# Point mutations in a minibinder against a DUF3786 domain

The binder covered a largely helical surface of a DUF3786 domain-containing protein from Sporomusaceae, where a helix near the N terminus lay alongside segments from the middle and end of the chain.

Target sequence: MQTGDTTALNLQKGYQLAYEKACAEFATRIDAEEIARNSGTRFDYGRSTFTIQYLNDVYTVSYLQGKVSYADREDEVPIAAKVVIMHYLLTAGGQSLTNKLISFKEIPGGMIYLQPFSGRVLGGFKAAFGKNSHLLAQAGQKVGGRAAKFGDAAVTLDILPNLPITYVIWEGDEELPANATALFDSTAQYYLPTEDLVVAAAAGASLLNKTAKVLK

Starting 65-residue minibinder: MTAYERLLEMLENSDDSDAILSMIFLLRGQFSSDESKEQLKEVIKMFAEKFPDYDKEFFLKEFFK

This is the structural model for those sequences.
Amino acid sequence: MQTGDTTALNLQKGYQLAYEKACAEFATRIDAEEIARNSGTRFDYGRSTFTIQYLNDVYTVSYLQGKVSYADREDEVPIAAKVVIMHYLLTAGGQSLTNKLISFKEIPGGMIYLQPFSGRVLGGFKAAFGKNSHLLAQAGQKVGGRAAKFGDAAVTLDILPNLPITYVIWEGDEELPANATALFDSTAQYYLPTEDLVVAAAAGASLLNKTAKVLK
Amino acid sequence: MTAYERLLEMLENSDDSDAILSMIFLLRGQFSSDESKEQLKEVIKMFAEKFPDYDKEFFLKEFFK
Repeated sequence: MQTGDTTALNLQKGYQLAYEKACAEFATRIDAEEIARNSGTRFDYGRSTFTIQYLNDVYTVSYLQGKVSYADREDEVPIAAKVVIMHYLLTAGGQSLTNKLISFKEIPGGMIYLQPFSGRVLGGFKAAFGKNSHLLAQAGQKVGGRAAKFGDAAVTLDILPNLPITYVIWEGDEELPANATALFDSTAQYYLPTEDLVVAAAAGASLLNKTAKVLK
Repeated sequence: MTAYERLLEMLENSDDSDAILSMIFLLRGQFSSDESKEQLKEVIKMFAEKFPDYDKEFFLKEFFK
């Protein structure tokens, strides 16, 4: 196994450890209605499952066990998505959205993690839209997002029920590079831990970038 | 293998600072006891020593606010 393969394997094992810890914590939560209320999800008493939308897929999560499944298919859910969904259900505090948008560096731990955030979330996004900002509005509409009035173009995606993220592009030209940011509701820290916010934001950017490729 | 042991293995076997940092953030919630919090401080110190572009004092301050 190569050194690079060792890093990827350790990342996978780390996510698995995070998922197992999340399931153990989830098993101690005695009030399913509280979880559903605070997360903006529905709990089905007959099936003992939560139903939650994450990006363009709907998932079910078994109460107490924390088994995360696609609602409409039998494919295995990627471990990073399992972790984000479980951490969202465990973290969600039920705070009402303020619609006051903040940058990632204003989130606790955001200053330390700003460079990985910028690379993982904004790198491909700038490449996809930096000379084609009109495509961002089209891509956003296709995936159920909504336009926002920032930069040359901006789109808000509801990544999770109470986690809207707004992606903003300023076009570059021959003299100046494109610029981009992603903005969070001021309540974002009450819905996901810092690493999970980066994973979720990157997944939303990836969805937009992939959608733009199909529109070309 | 514990979160601490996992992070030590990554520090030993990887030069990808972004991957290691992401894993520190991902697993930090598992360091809840006084003993394990000291382990997390040790990991952050080792990270900053291995990757000197990161400011150790700033990291310790921000992680343990």

Binder helix 1 lay against target N10 and L11, helix 2 spanned the surface from target Y15 to Y113, and helix 4 covered target I112. All structures were modeled, and every effect on binding is a prediction drawn from them rather than a measurement. Each round tested one binder mutation against the reference, meaning the best design up to that point.

## Round 1: M23F

M23F amounted to a large predicted loss for binding. The methionine, on helix 2, had nestled against target L11, G14 and Y15, whereas the variant could not be placed reliably. The shallow space over a glycine may suit a flexible chain better than a rigid ring.

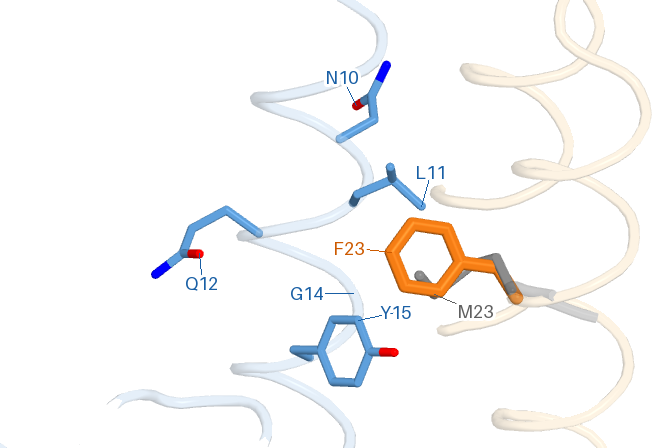
M23F overlaid on the earlier pose near target L11, G14 and Y15, with the old side chain gray, the new one orange and target residues blue. Throughout, dashed lines are the polar contacts of just the one model drawn; a bond that most other predictions lack is treated as absent in the text.

## Round 2: M23Y

M23Y was annotated as strongly affinity-reducing in the prediction. No dependable arrangement replaced the methionine's contacts with target L11, G14 and Y15. Since both aromatic residues fared poorly, ring bulk was a likelier cause than the hydroxyl.

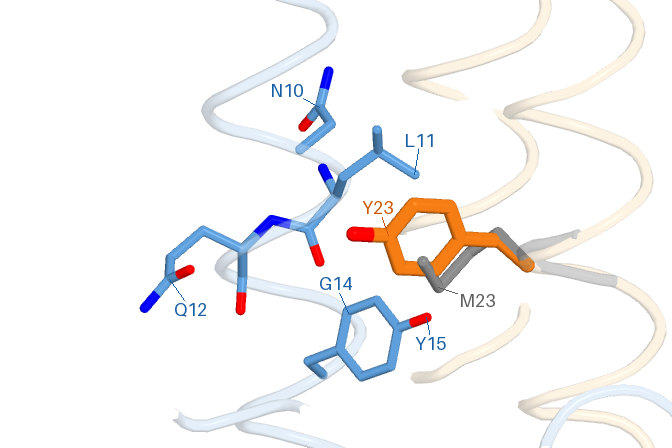
M23Y overlaid on the earlier pose near target L11, G14 and Y15.

## Round 3: Q30K

With Q30K, binding was expected to fall sharply relative to the reference. The helix 2 glutamine had rested against target K21, and the variant's position was uncertain. Repulsion between the two lysines was a plausible cause.

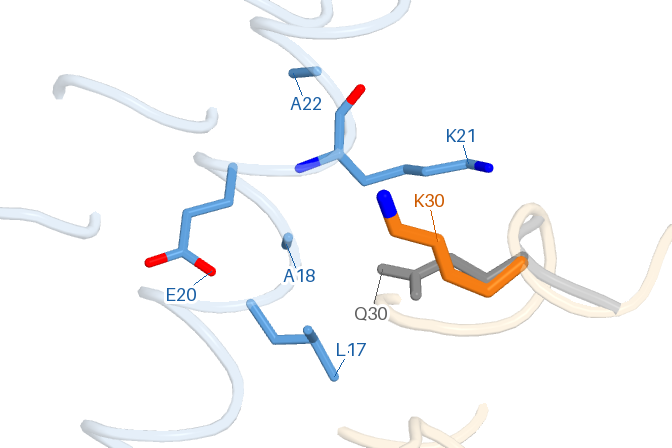
Q30K overlaid on the earlier pose near target L17, E20 and K21.

## Round 4: F58E

In the modeled complex, F58E was an affinity-enhancing change, and it became the reference. The phenylalanine on helix 4 had leaned on target I112, which the glutamate only grazed. Binder E62 meanwhile gained contact with target G109 and a hydrogen bond to its backbone. Removing the ring may have let helix 4 settle against this loop.

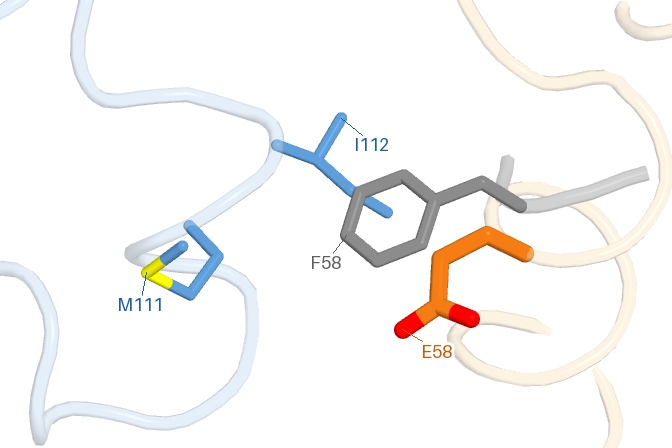
F58E beside target M111 and I112.

## Round 5: F59M

F59M represented a large predicted gain for binding and joined F58E in the reference. Both side chains contacted target I112 from helix 4, and binder E58 now rested against it too. These modest differences did not explain the size of the gain, although flexible methionine may have fitted better around the branched isoleucine.

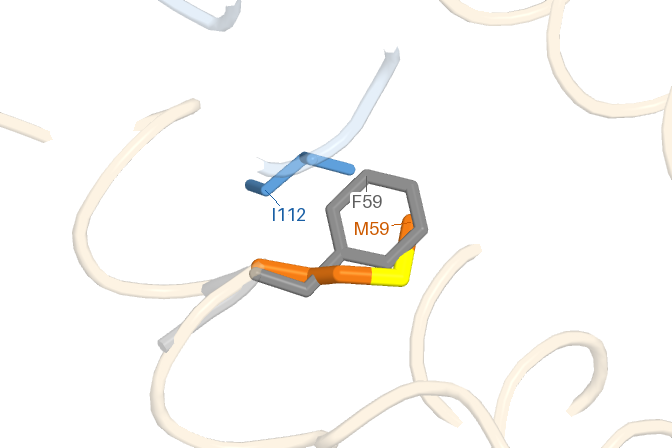
F59M beside target I112.

## Round 6: L27W

The prediction classed L27W as strongly affinity-reducing. In the reference, this helix 2 leucine touched target G14, while tryptophan also reached K13 and L17. Other contacts appeared, including a hydrogen bond from binder S22 to target E195, but binder R6, S14 and A19 lost their respective interactions with target K13, T7 and L11. The bulky indole probably disturbed the fit along the target's N-terminal helix.

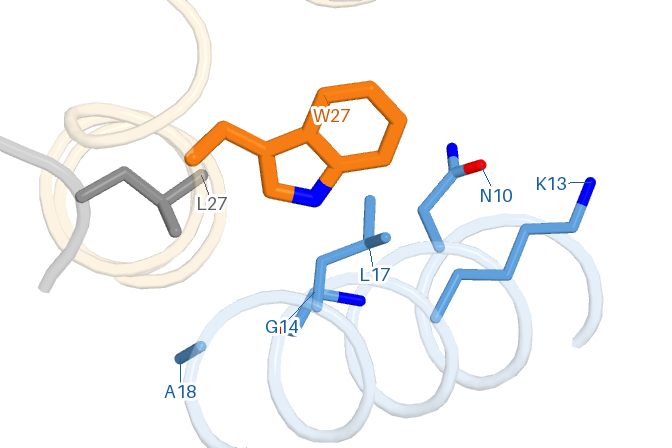
L27W beside target K13, G14 and L17.

## Round 7: E62K

Once E62K was introduced, binding was expected to drop far below the reference. The helix 4 glutamate had contacted target G109 and I112 and hydrogen-bonded to the G109 backbone, but the variant had no trustworthy placement. A lysine side chain cannot accept a hydrogen bond from a backbone amide, which may account for the loss.

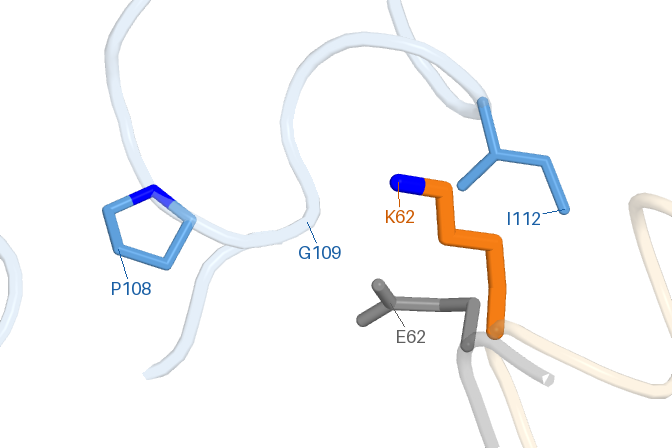
E62K near target P108, G109 and I112.

## Round 8: L26R

For the modeled complex, L26R was a strongly affinity-reducing change. The helix 2 leucine had sat among target Y15, A18 and E195, and arginine left the binding geometry unresolved. Despite the nearby glutamate, burying a long, charged side chain there was probably costly.

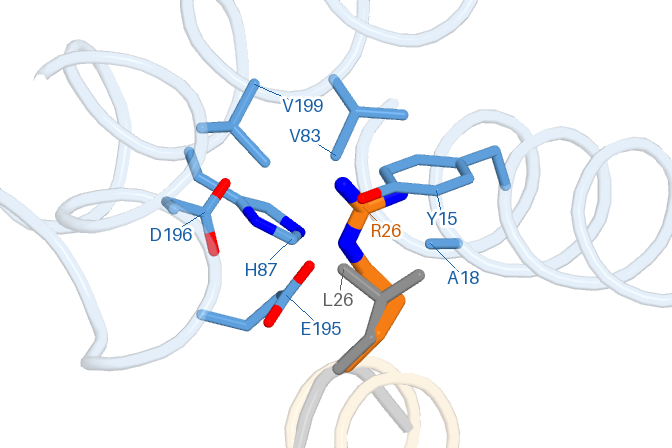
L26R overlaid on the earlier pose near target Y15, A18, H87 and E195.

## Round 9: S14Y

S14Y came out as a large predicted loss for binding. The serine, in the loop after helix 1, had hydrogen-bonded to target T7, whereas tyrosine lay against target N10 and bonded to it instead. Although binder L26 gained contact with target G14, binder A19, S22 and M23 parted from target L11, Y113 and Y15, respectively. Accommodating the ring seemed to unseat helix 2.

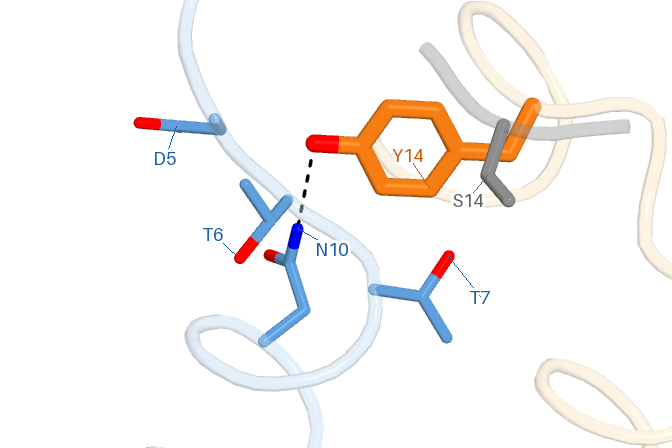
S14Y beside target T7 and N10.

## Round 10: F25R

The computed annotation for F25R was strongly affinity-reducing. The helix 2 phenylalanine had lodged among target G109, I112, Y113 and T194. Arginine made no lasting contact and the binder adopted a different pose, suggesting that the nonpolar ring had served as an anchor.

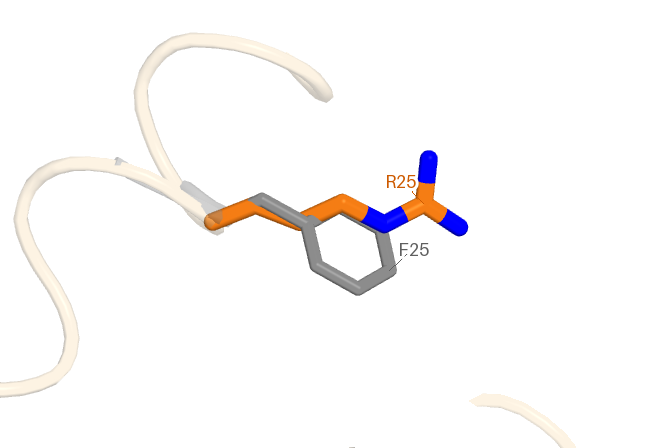
F25R with the old binder overlaid on the new pose and no target residue near enough to draw.

## Round 11: R6L

With R6L, binding was expected to increase, and the mutation joined F58E and F59M in the reference. The helix 1 arginine had hydrogen-bonded to target N10 but held its positive charge close to target K13. Leucine lay against both residues without that charge. Relief of repulsion apparently outweighed losing this hydrogen bond, along with that between binder S14 and target T7 and the contact of binder A19 with target L11.

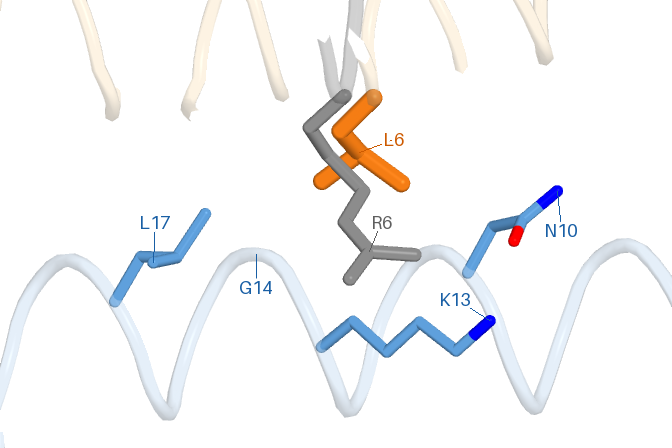
R6L beside target N10 and K13.

## Round 12: N13H

In the modeled complex, N13H was an essentially affinity-neutral change and was not retained. The helix 1 asparagine only brushed target Q2, and histidine found no consistent partner, as might be expected at the interface rim. Binder S22 lost contact with target Y113 at no evident cost.

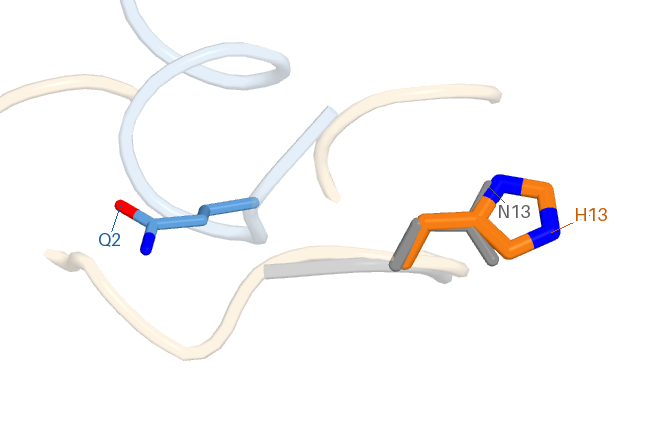
N13H near target Q2.

## Round 13: E58A

E58A made little predicted difference to binding, so the reference kept its glutamate. That side chain rested on target I112, which alanine scarcely reached. The earlier benefit at this helix 4 position therefore probably came from removing phenylalanine rather than adding a charge.

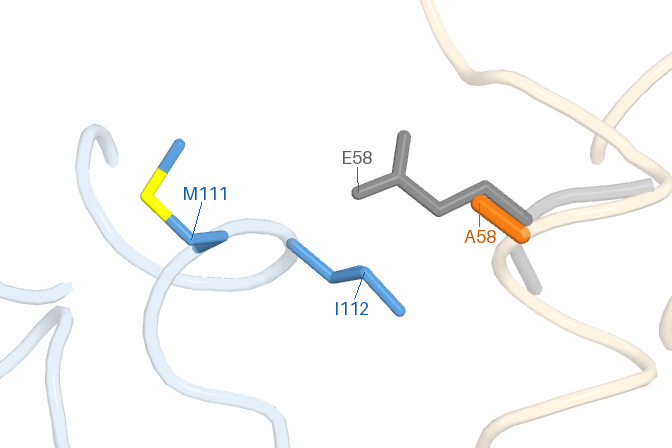
E58A beside target M111 and I112.

## Round 14: L21F

L21F was annotated as affinity-reducing in the prediction. The helix 2 leucine had contacted target Y113; phenylalanine also reached I112 and P116, and binder S22 gained a hydrogen bond to target R120. However, binder F25 lost contact with target G109 and I112, and binder E62 lost its hydrogen bond to G109. The new ring may have crowded out more valuable interactions.

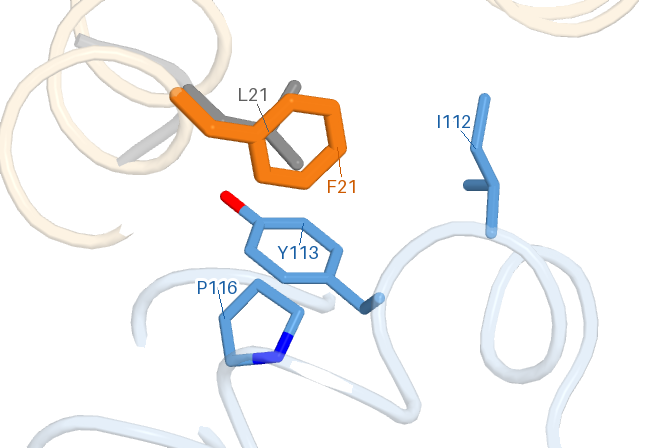
L21F beside target I112, Y113 and P116.

## Round 15: L27S

With L27S, binding was expected to decrease relative to the reference. Serine did not maintain the leucine's contact with target G14, and binder M23 separated from target L11 and Y15. Gains elsewhere, including a hydrogen bond from binder S22 to target E195, did not appear to compensate. Together with L27W, this suggested a preference for a medium-sized nonpolar side chain.

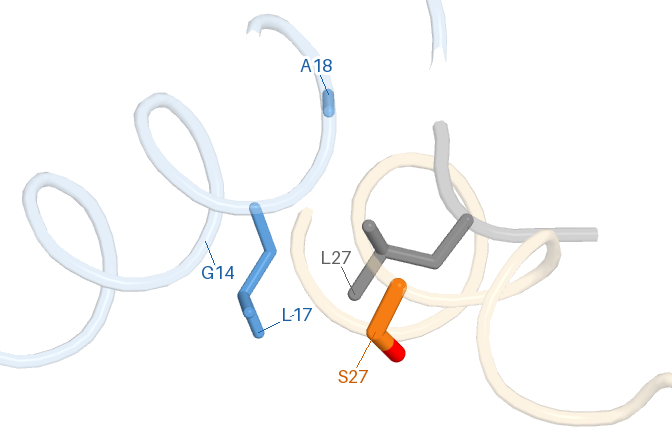
L27S beside target G14, L17 and A18.

## The final design and the target's preferences

The best design combined R6L, F58E and F59M. It was predicted to bind far better than the start, and its interface was modeled with confidence.

Final sequence: MTAYELLLEMLENSDDSDAILSMIFLLRGQFSSDESKEQLKEVIKMFAEKFPDYDKEEMLKEFFK

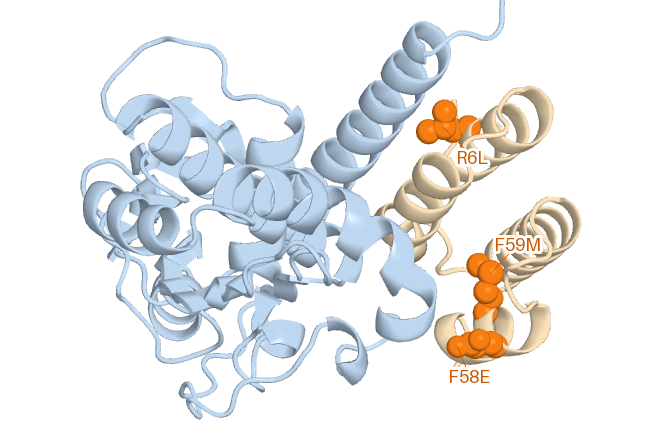
The final complex, with the target pale blue, the binder pale orange and side chains differing from the start as orange spheres.

The predictions favored an interface built on nonpolar residues of binder helix 2: flexible M23 over target G14, aromatic F25 beside target I112 and Y113, and medium-sized leucines at positions 26 and 27. On helix 4, they favored methionine at 59 against target I112, glutamate at 62 to bond with the target G109 backbone, and glutamate or alanine over phenylalanine at 58. Uncharged side chains were preferred at binder positions 6 and 30, which faced target lysines.

They disfavored positive charge at binder positions 6, 25, 26, 30 and 62, aromatic replacements at 14, 21, 23 and 27, and a small polar residue at 27. Larger side chains that gained contacts while other residues lost theirs were predicted to weaken binding.